# Fitting a minibinder to a Parvarchaeum TOPRIM domain

A phenylalanine projects from a helix of the target, a TOPRIM domain protein from Parvarchaeum. Nearby tyrosine and leucine side chains join it in a hydrophobic patch, bordered by an arginine and several asparagines.

Target sequence: MNRKCLGEIVKDIRNNSQDSVIIVEGKRDKNALRNVGISCPSIIQVSYKNNNQIYNEVLSYNREKVILMYDNDRTGETKYFKLKRFFEGLGMNLLDYRRALKNAGITYIEEIDDHLAH

Starting minibinder, 92 residues: SEEEEELEFAIDLMLVDFLLKLKKEFKRRLKEEGFSEEQIAEYTHEFLMSIPLPEDVRQFKSKDEVSEYLKKKEPEELKKMKEMIEKFKKQQ

Backbone model:
């Protein structure tokens, strides 16, 4: 099985970001994505928002795809699967990078730019 | 509890279904007015972000309470929708 390097994963996310809404937990995550060239206006921070605010913001960008960029720890995994259930229930196309990112050594999204620089 | 979590999930679905209906109607009206796809995307974003949403869905004790809330909210949002479209028409 070929494992993609982090650079290849980031490039794929960047390409899909043009047609996607990207959901991150916080500002540090958003900044890390921007530092690696993922800077589309449809990156949504979920901190301090309830679920219906998140859903409405996702709907507001009129995009077909959703990318959930949550940390690969237990808390992040729980949040990820809750949102995945909801968006799949709405029939949205969810792009899953969690396993690829974990295999490339990423646990915390906010660390992507540091890992890529090495 | 599991029962409380399933009620909250169902309430979230009802709220999103309402938002999707408003989104669809807003886009339909903008198309009727001849706005470009780029304008429709921009104005739809502005409209949806303007909609006040419940901060805590646990305030609702049943689906019936959500249904009654949405029945009152719908005419308010449709009025806002009309007002926003008239505003956009005047801008260009």
């Amino acid at each position: 099985m070929n494992r993609k390097c982090l650079g290849e994963i980031v490039k794929d996310i960047r390409n899909n970001s043009q047609d996607s809404v990207i959901i991150v937990e916080g500002k540090r995550d958003k900044n890390a994505l921007r530092n690696v060239g993922i800077s589309c206006p449809s990156i949504i921070q979920v901190s301090y928002k309830n679920n219906n605010q998140i859903y409405n913001e996702v709907l507001s960008y009129n995009r077909e795809k959703v990318i959930l960029m949550y940390d690969n720890d237990r808390t992040g995994e729980t949040k990820y699967f809750k949102l995945k259930r909801f968006f799949e229930g709405l029939g949205m196309n969810l792009l899953d990078y969690r396993r690829a990112l974990k295999n490339a050594g990423i646990t915390y999204i906010e660390e992507i730019d540091d890992h890529l620089a090495h | 509890s599991e029962e409380e979590e399933e009620l909250e999930f169902a309430i979230d679905l009802m709220l999103v279904d309402f938002l999707l209906k408003l989104k669809k109607e807003f886009k339909r009206r903008l198309k009727e007015e001849g706005f470009s796809e780029e304008q429709i995307a921009e104005y739809t974003h502005e409209f949806l972000m303007s909609i006040p949403l419940p901060e805590d869905v646990r305030q609702f004790k049943s689906k019936d309470e959500v249904s009654e809330y949405l029945k009152k909210k719908e005419p308010e949002e449709l009025k806002k929708m009309k007002e926003m479209i008239e505003k956009f028409k005047k801008q260009q």

All structures and outcomes here are computed predictions, with no laboratory measurement behind them. Every substitution is in the binder, and each variant is made from, and compared with, the best design so far, called the reference.

## 1. Phe9→Trp + Leu15→Phe + Leu48→Glu

Gain, loss or no change in predicted binding? A large loss.

The binder shifts. Trp9 lies against target Lys82 and Arg85 instead of Arg85 and Phe86, and Phe15 only grazes target Asn52. Glu48 loses leucine's packing against target Leu59 and Ser60 and its backbone hydrogen bond to Asn56. A charge beside the hydrophobic patch may be costly, but no substitution is tested alone.

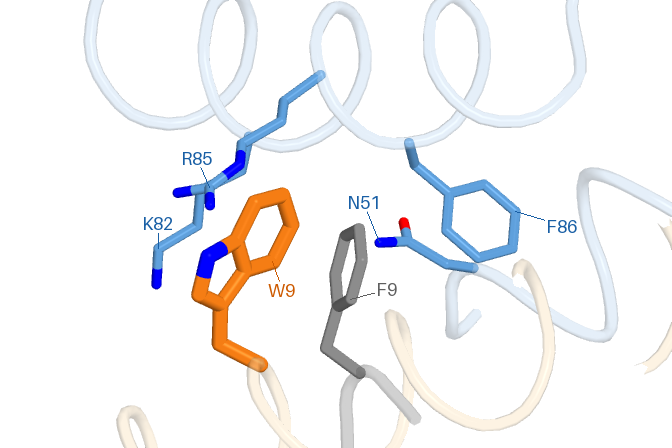
Phe9→Trp, with the old side chain gray, the new one orange, and target Asn51, Lys82, Arg85 and Phe86 blue. Dashes in these pictures mark polar contacts in a single prediction; the text counts only contacts that most of the models share.

## 2. Phe9→Ile + Leu15→Gln + Asp56→Glu

Is this variant predicted to be affinity-enhancing, affinity-reducing or neutral? Strongly affinity-reducing.

In the reference, Phe9 rests on target Arg85 and Phe86, Leu15 meets target Asn52, and the binder's loop residue Asp56 brushes target Asn50. The variant cannot be placed reliably, so its contacts offer no explanation.

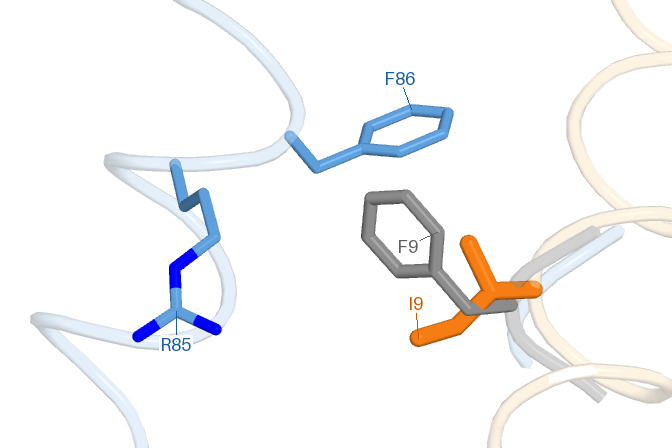
Phe9→Ile, with target Arg85 and Phe86.

## 3. Phe9→Tyr

Relative to the reference, is this variant modelled as a tighter or a looser binder? Tighter.

Tyr9, on the first helix, lies against target Arg85 and Phe86 just as phenylalanine does. Its hydroxyl may suit the polar edge of the patch, though no new contact accounts for the gain. This variant becomes the reference.

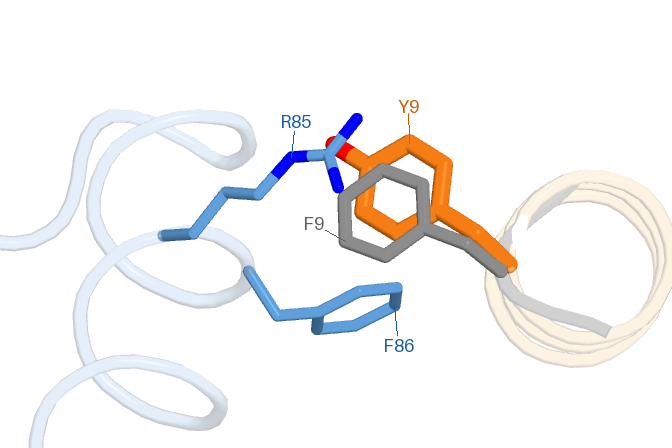
Phe9→Tyr beside target Arg85 and Phe86.

## 4. Glu6→Ala

Does this substitution give better predicted affinity than the reference has? No, about equal affinity.

Glu6, early in the first helix, forms a salt bridge with target Arg85, whereas alanine makes no lasting contact. The bridge appears dispensable, perhaps because water competes for both charges. The reference keeps Glu6.

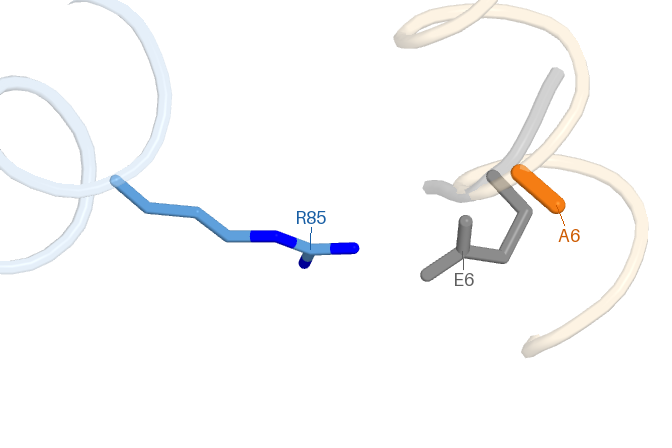
Glu6→Ala near target Arg85.

## 5. Tyr9→Phe + Asp12→Glu + Val16→Ala

Does computed binding drop with this variant? No, it climbs.

Asp12 lies against target Tyr55 and Phe86. The longer Glu12 keeps Phe86, reaches target Asn51 with packing and a hydrogen bond, and bonds through its backbone to target Asn52. Ala16 retains valine's contacts with target Tyr55, Phe86 and Leu90, while Phe9 rests only on target Arg85. Elsewhere, binder Leu13 gains target Leu90, and binder Pro54 loses its backbone bond to Asn52.

A smaller residue at 16 may let the helix settle while glutamate reaches the polar rim, but their shares cannot be separated. All three substitutions pass into the new reference.

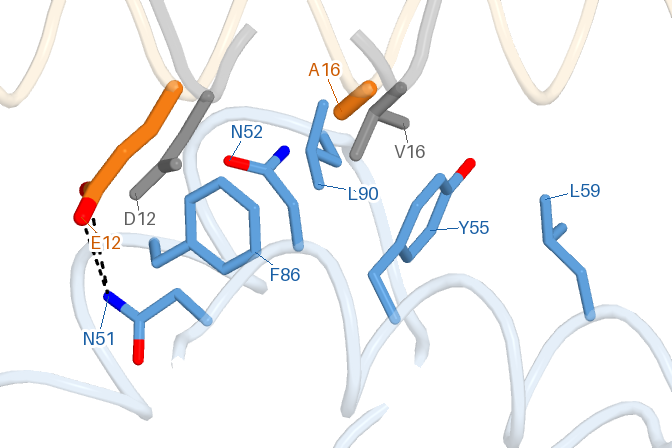
Val16→Ala + Asp12→Glu, with target Asn51, Asn52, Tyr55, Leu59, Phe86 and Leu90.

## 6. Leu13→Met + Leu15→Asp + Ala16→His

Is the expected effect on binding a gain, a loss or no change? A large loss.

No dependable binding position emerges. In the reference, Leu13 and Ala16 both meet target Phe86 and Leu90, and Leu15 meets target Asn52. A bulky, polar histidine could crowd the patch, though the other substitutions may contribute.

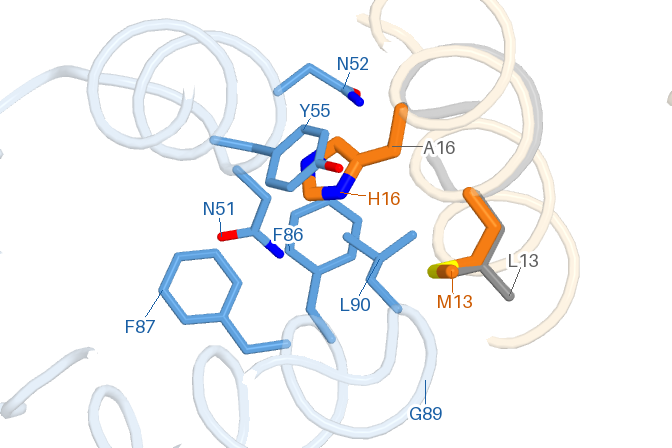
Ala16→His + Leu13→Met laid onto the reference's pose, with target residues including Tyr55, Phe86 and Leu90.

## 7. Leu15→Arg

Does the prediction class this variant as affinity-enhancing, affinity-reducing or neutral? Sharply affinity-reducing.

Arg15 keeps leucine's packing against target Asn52 and adds a hydrogen bond to it. However, binder Glu12 loses its backbone bond to Asn52 and its packing against target Asn51, and binder Ala16 leaves target Tyr55. The long, charged side chain seems to win its bond at its neighbours' expense.

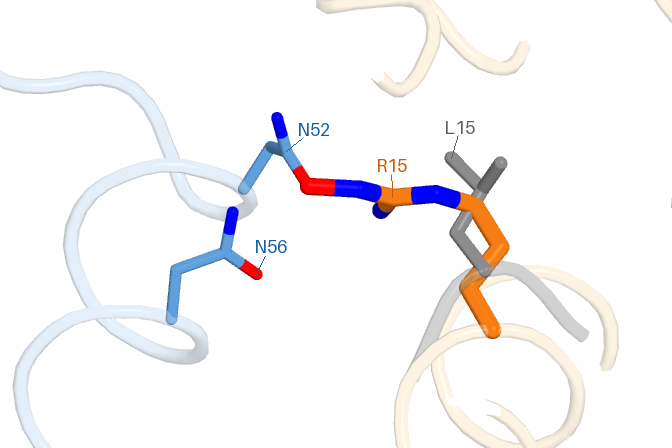
Leu15→Arg beside target Asn52 and Asn56.

## 8. Lys27→Arg

Is predicted binding tighter or looser than the reference's? Neither; it is about the same.

Lys27, late in the first helix, hydrogen-bonds to Asn62 in a target loop, which arginine only skims. This peripheral bond probably contributes little. Lys27 stays.

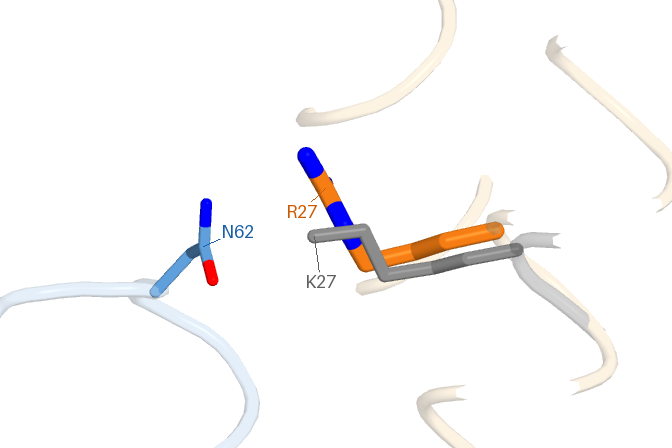
Lys27→Arg near target Asn62.

## 9. Phe9→Val

Does valine here improve on the reference's computed affinity? No, the two are about equal.

The Phe9 ring rests on target Arg85. The shorter valine has no steady partner, and binder Glu6 also loses its salt bridge to Arg85. As with Glu6→Ala, holding this arginine appears optional. Phe9 remains.

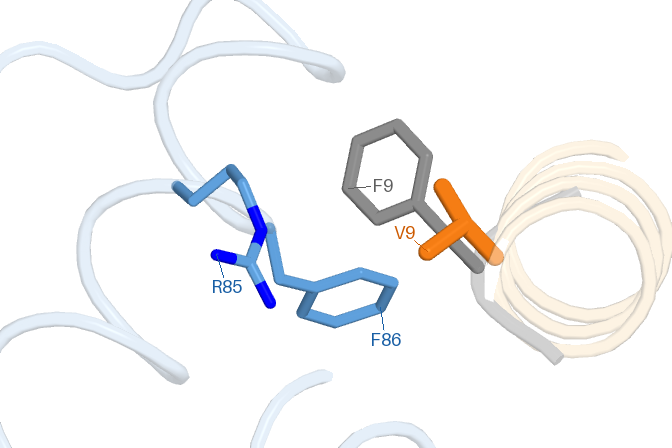
Phe9→Val, with target Arg85 and Phe86.

## 10. Leu15→Tyr

Does modelled binding fall with this substitution? No, it holds steady.

Tyr15 lies against target Asn52 as leucine does, and binder Phe9 picks up target Phe86. Since a large ring fits, arginine's trouble here probably comes from charge or shape more than bulk. The reference keeps Leu15.

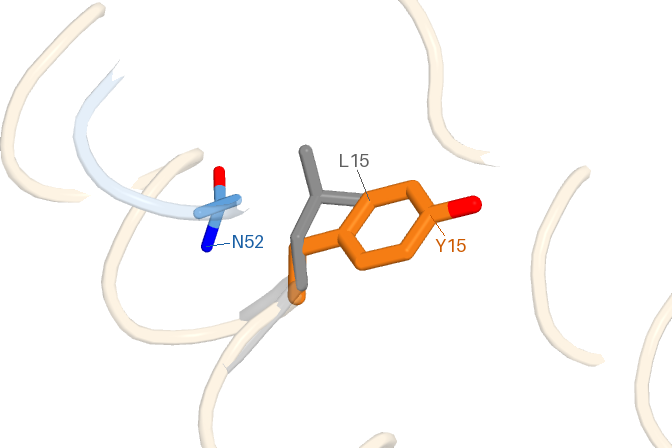
Leu15→Tyr beside target Asn52.

## 11. Phe9→Glu + Glu12→Tyr + Leu13→Ala

Gain, loss or no change in computed affinity? A large loss.

The variant finds no reliable position on the target. It replaces the glutamate that bonds to target Asn51, shortens the leucine covering target Phe86 and Leu90, and puts a charge where a ring meets target Arg85. Weakening polar and hydrophobic contacts together is a plausible cause.

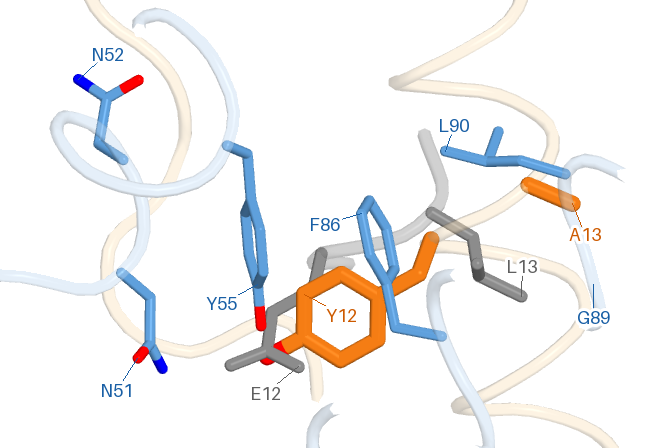
Glu12→Tyr + Leu13→Ala, with target residues including Asn51, Asn52, Phe86 and Leu90.

## 12. Leu13→Asn + Leu53→Lys + Glu55→Tyr

Are these substitutions expected to enhance affinity, reduce it or leave it alone? They reduce it.

Polar Asn13 scarcely reaches target Phe86 and Leu90, which leucine covers. In the binder's loop, Lys53 keeps target Gln53 but loses Asn56. Tyr55 preserves the backbone bond to target Asn50, while neighbouring Pro54 loses its own. Either the helix or the loop could account for the decline.

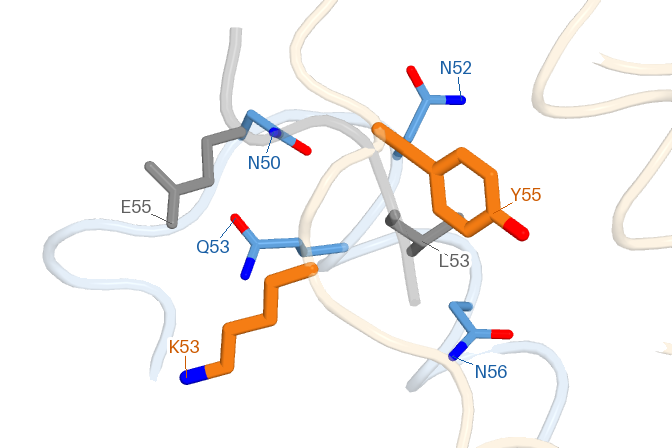
Leu53→Lys + Glu55→Tyr, with target Asn50, Asn52, Gln53 and Asn56.

## 13. Ala16→Met

Compared with the reference, is this a tighter or a looser binder in the prediction? Much looser.

Methionine keeps alanine's contacts with target Tyr55, Phe86 and Leu90 and adds Asn52 and Leu59. Yet binder Glu12 loses its backbone bond to Asn52, binder Leu15 comes off that residue, and binder Lys23 stops packing against Leu59. The larger side chain probably acts as a wedge, touching more of the target while unseating the helix.

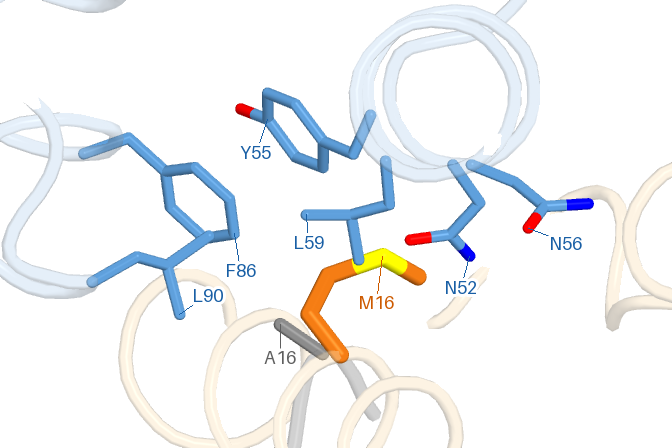
Ala16→Met among target Asn52, Tyr55, Asn56, Leu59, Phe86 and Leu90.

## 14. Leu13→Tyr

Does this variant have better predicted affinity than the reference? No, poorer affinity.

Tyr13 retains leucine's packing against target Phe86 and Leu90, adds Gly89, and hydrogen-bonds to the target backbone at Arg85, Phe86 and Gly89. These contacts do not explain the loss. Possibly, stripping water from the hydroxyl and its partners costs more than the bonds repay.

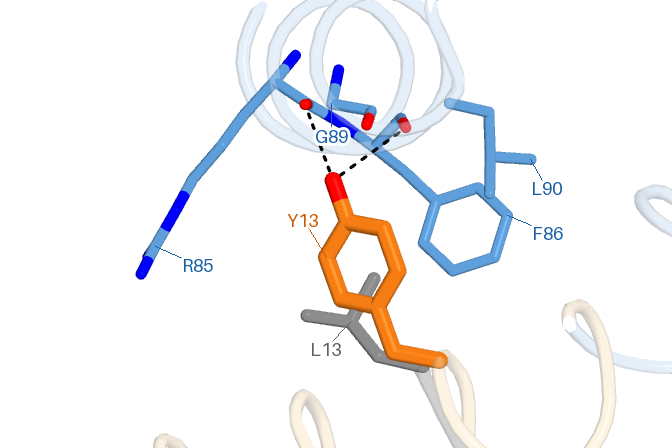
Leu13→Tyr beside target Arg85, Phe86, Gly89 and Leu90.

## 15. Ala16→Val + Leu48→Met + Ser67→Val

Does expected binding drop for this variant? Yes, it drops.

Val16 meets the same target residues as alanine, but binder Glu12 loses its packing against target Asn51 and its backbone bond to Asn52, and binder Leu13 leaves target Leu90. Met48, on the second helix, gives up target Leu59. Position 67, on the third, has no steady target contact either way. The pattern fits crowding at 16, without isolating it.

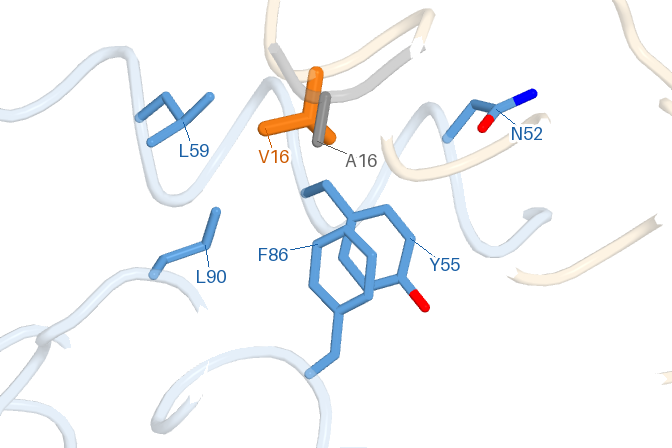
Ala16→Val among target Asn52, Tyr55, Leu59, Phe86 and Leu90.

## 16. Leu19→Met + Leu20→Gln + His45→Trp

Do these substitutions bring a gain, a loss or no change in modelled binding? A large loss.

Met19 still lies against target Asn56, and Gln20, like leucine, only brushes target Tyr55 and Leu59. Trp45 stays against target Ser60 but lacks histidine's hydrogen bond to it. That bond, or a polar group near the patch, may matter, though such modest contact changes do not fully explain the fall.

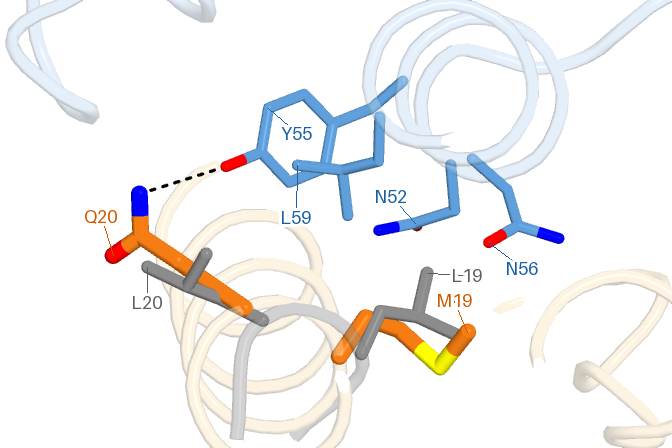
Leu19→Met + Leu20→Gln, with target Asn52, Tyr55, Asn56 and Leu59.

## 17. Leu20→Trp

Is this variant computed to be affinity-enhancing, affinity-reducing or neutral? Neutral.

Leucine and tryptophan both make only glancing contact with target Tyr55 and Leu59. This first-helix position seems to have room for a large hydrophobic ring without profiting from it. Leu20 stays.

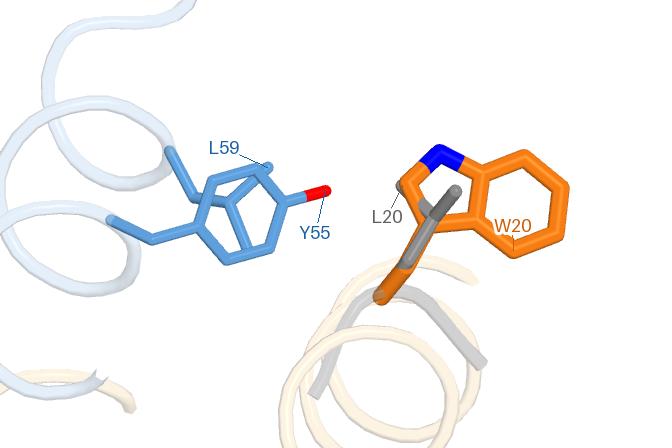
Leu20→Trp near target Tyr55 and Leu59.

## Which design comes out best?

Variant 5 does, with far better predicted binding than the start. Because position 9 returns to phenylalanine, its net change is Asp12→Glu + Val16→Ala.

Final sequence: SEEEEELEFAIELMLADFLLKLKKEFKRRLKEEGFSEEQIAEYTHEFLMSIPLPEDVRQFKSKDEVSEYLKKKEPEELKKMKEMIEKFKKQQ

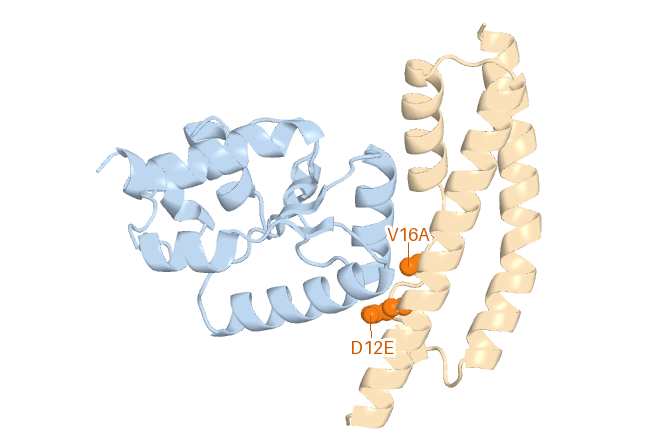
The final complex, with the target pale blue, the binder pale orange, and the side chains from Asp12→Glu + Val16→Ala as orange spheres.

## What does this target want from a binder?

The predictions favor a helix seated closely on target Tyr55, Phe86 and Leu90. On the binder, that means a small alanine at 16, a hydrophobic leucine at 13, and a glutamate at 12 that bonds to target Asn51 and, through its backbone, Asn52. Binder position 15 accepts uncharged leucine or tyrosine.

The best design also holds target Asn56, Leu59 and Ser60 with binder Leu19, Lys23, His45 and Leu48, and target Asn50 with its loop backbone, although none of these contacts is tested alone. Binder positions 6, 9, 20 and 27 tolerate the single substitutions tried, and tyrosine at 9 helps in the starting design.

The predictions disfavor bulk at 16, arginine at 15 and tyrosine at 13, along with combinations that put polar side chains at 13, 20 or 48. Above all, they favor preserving the fit around positions 12 to 16 over adding contacts that disturb it.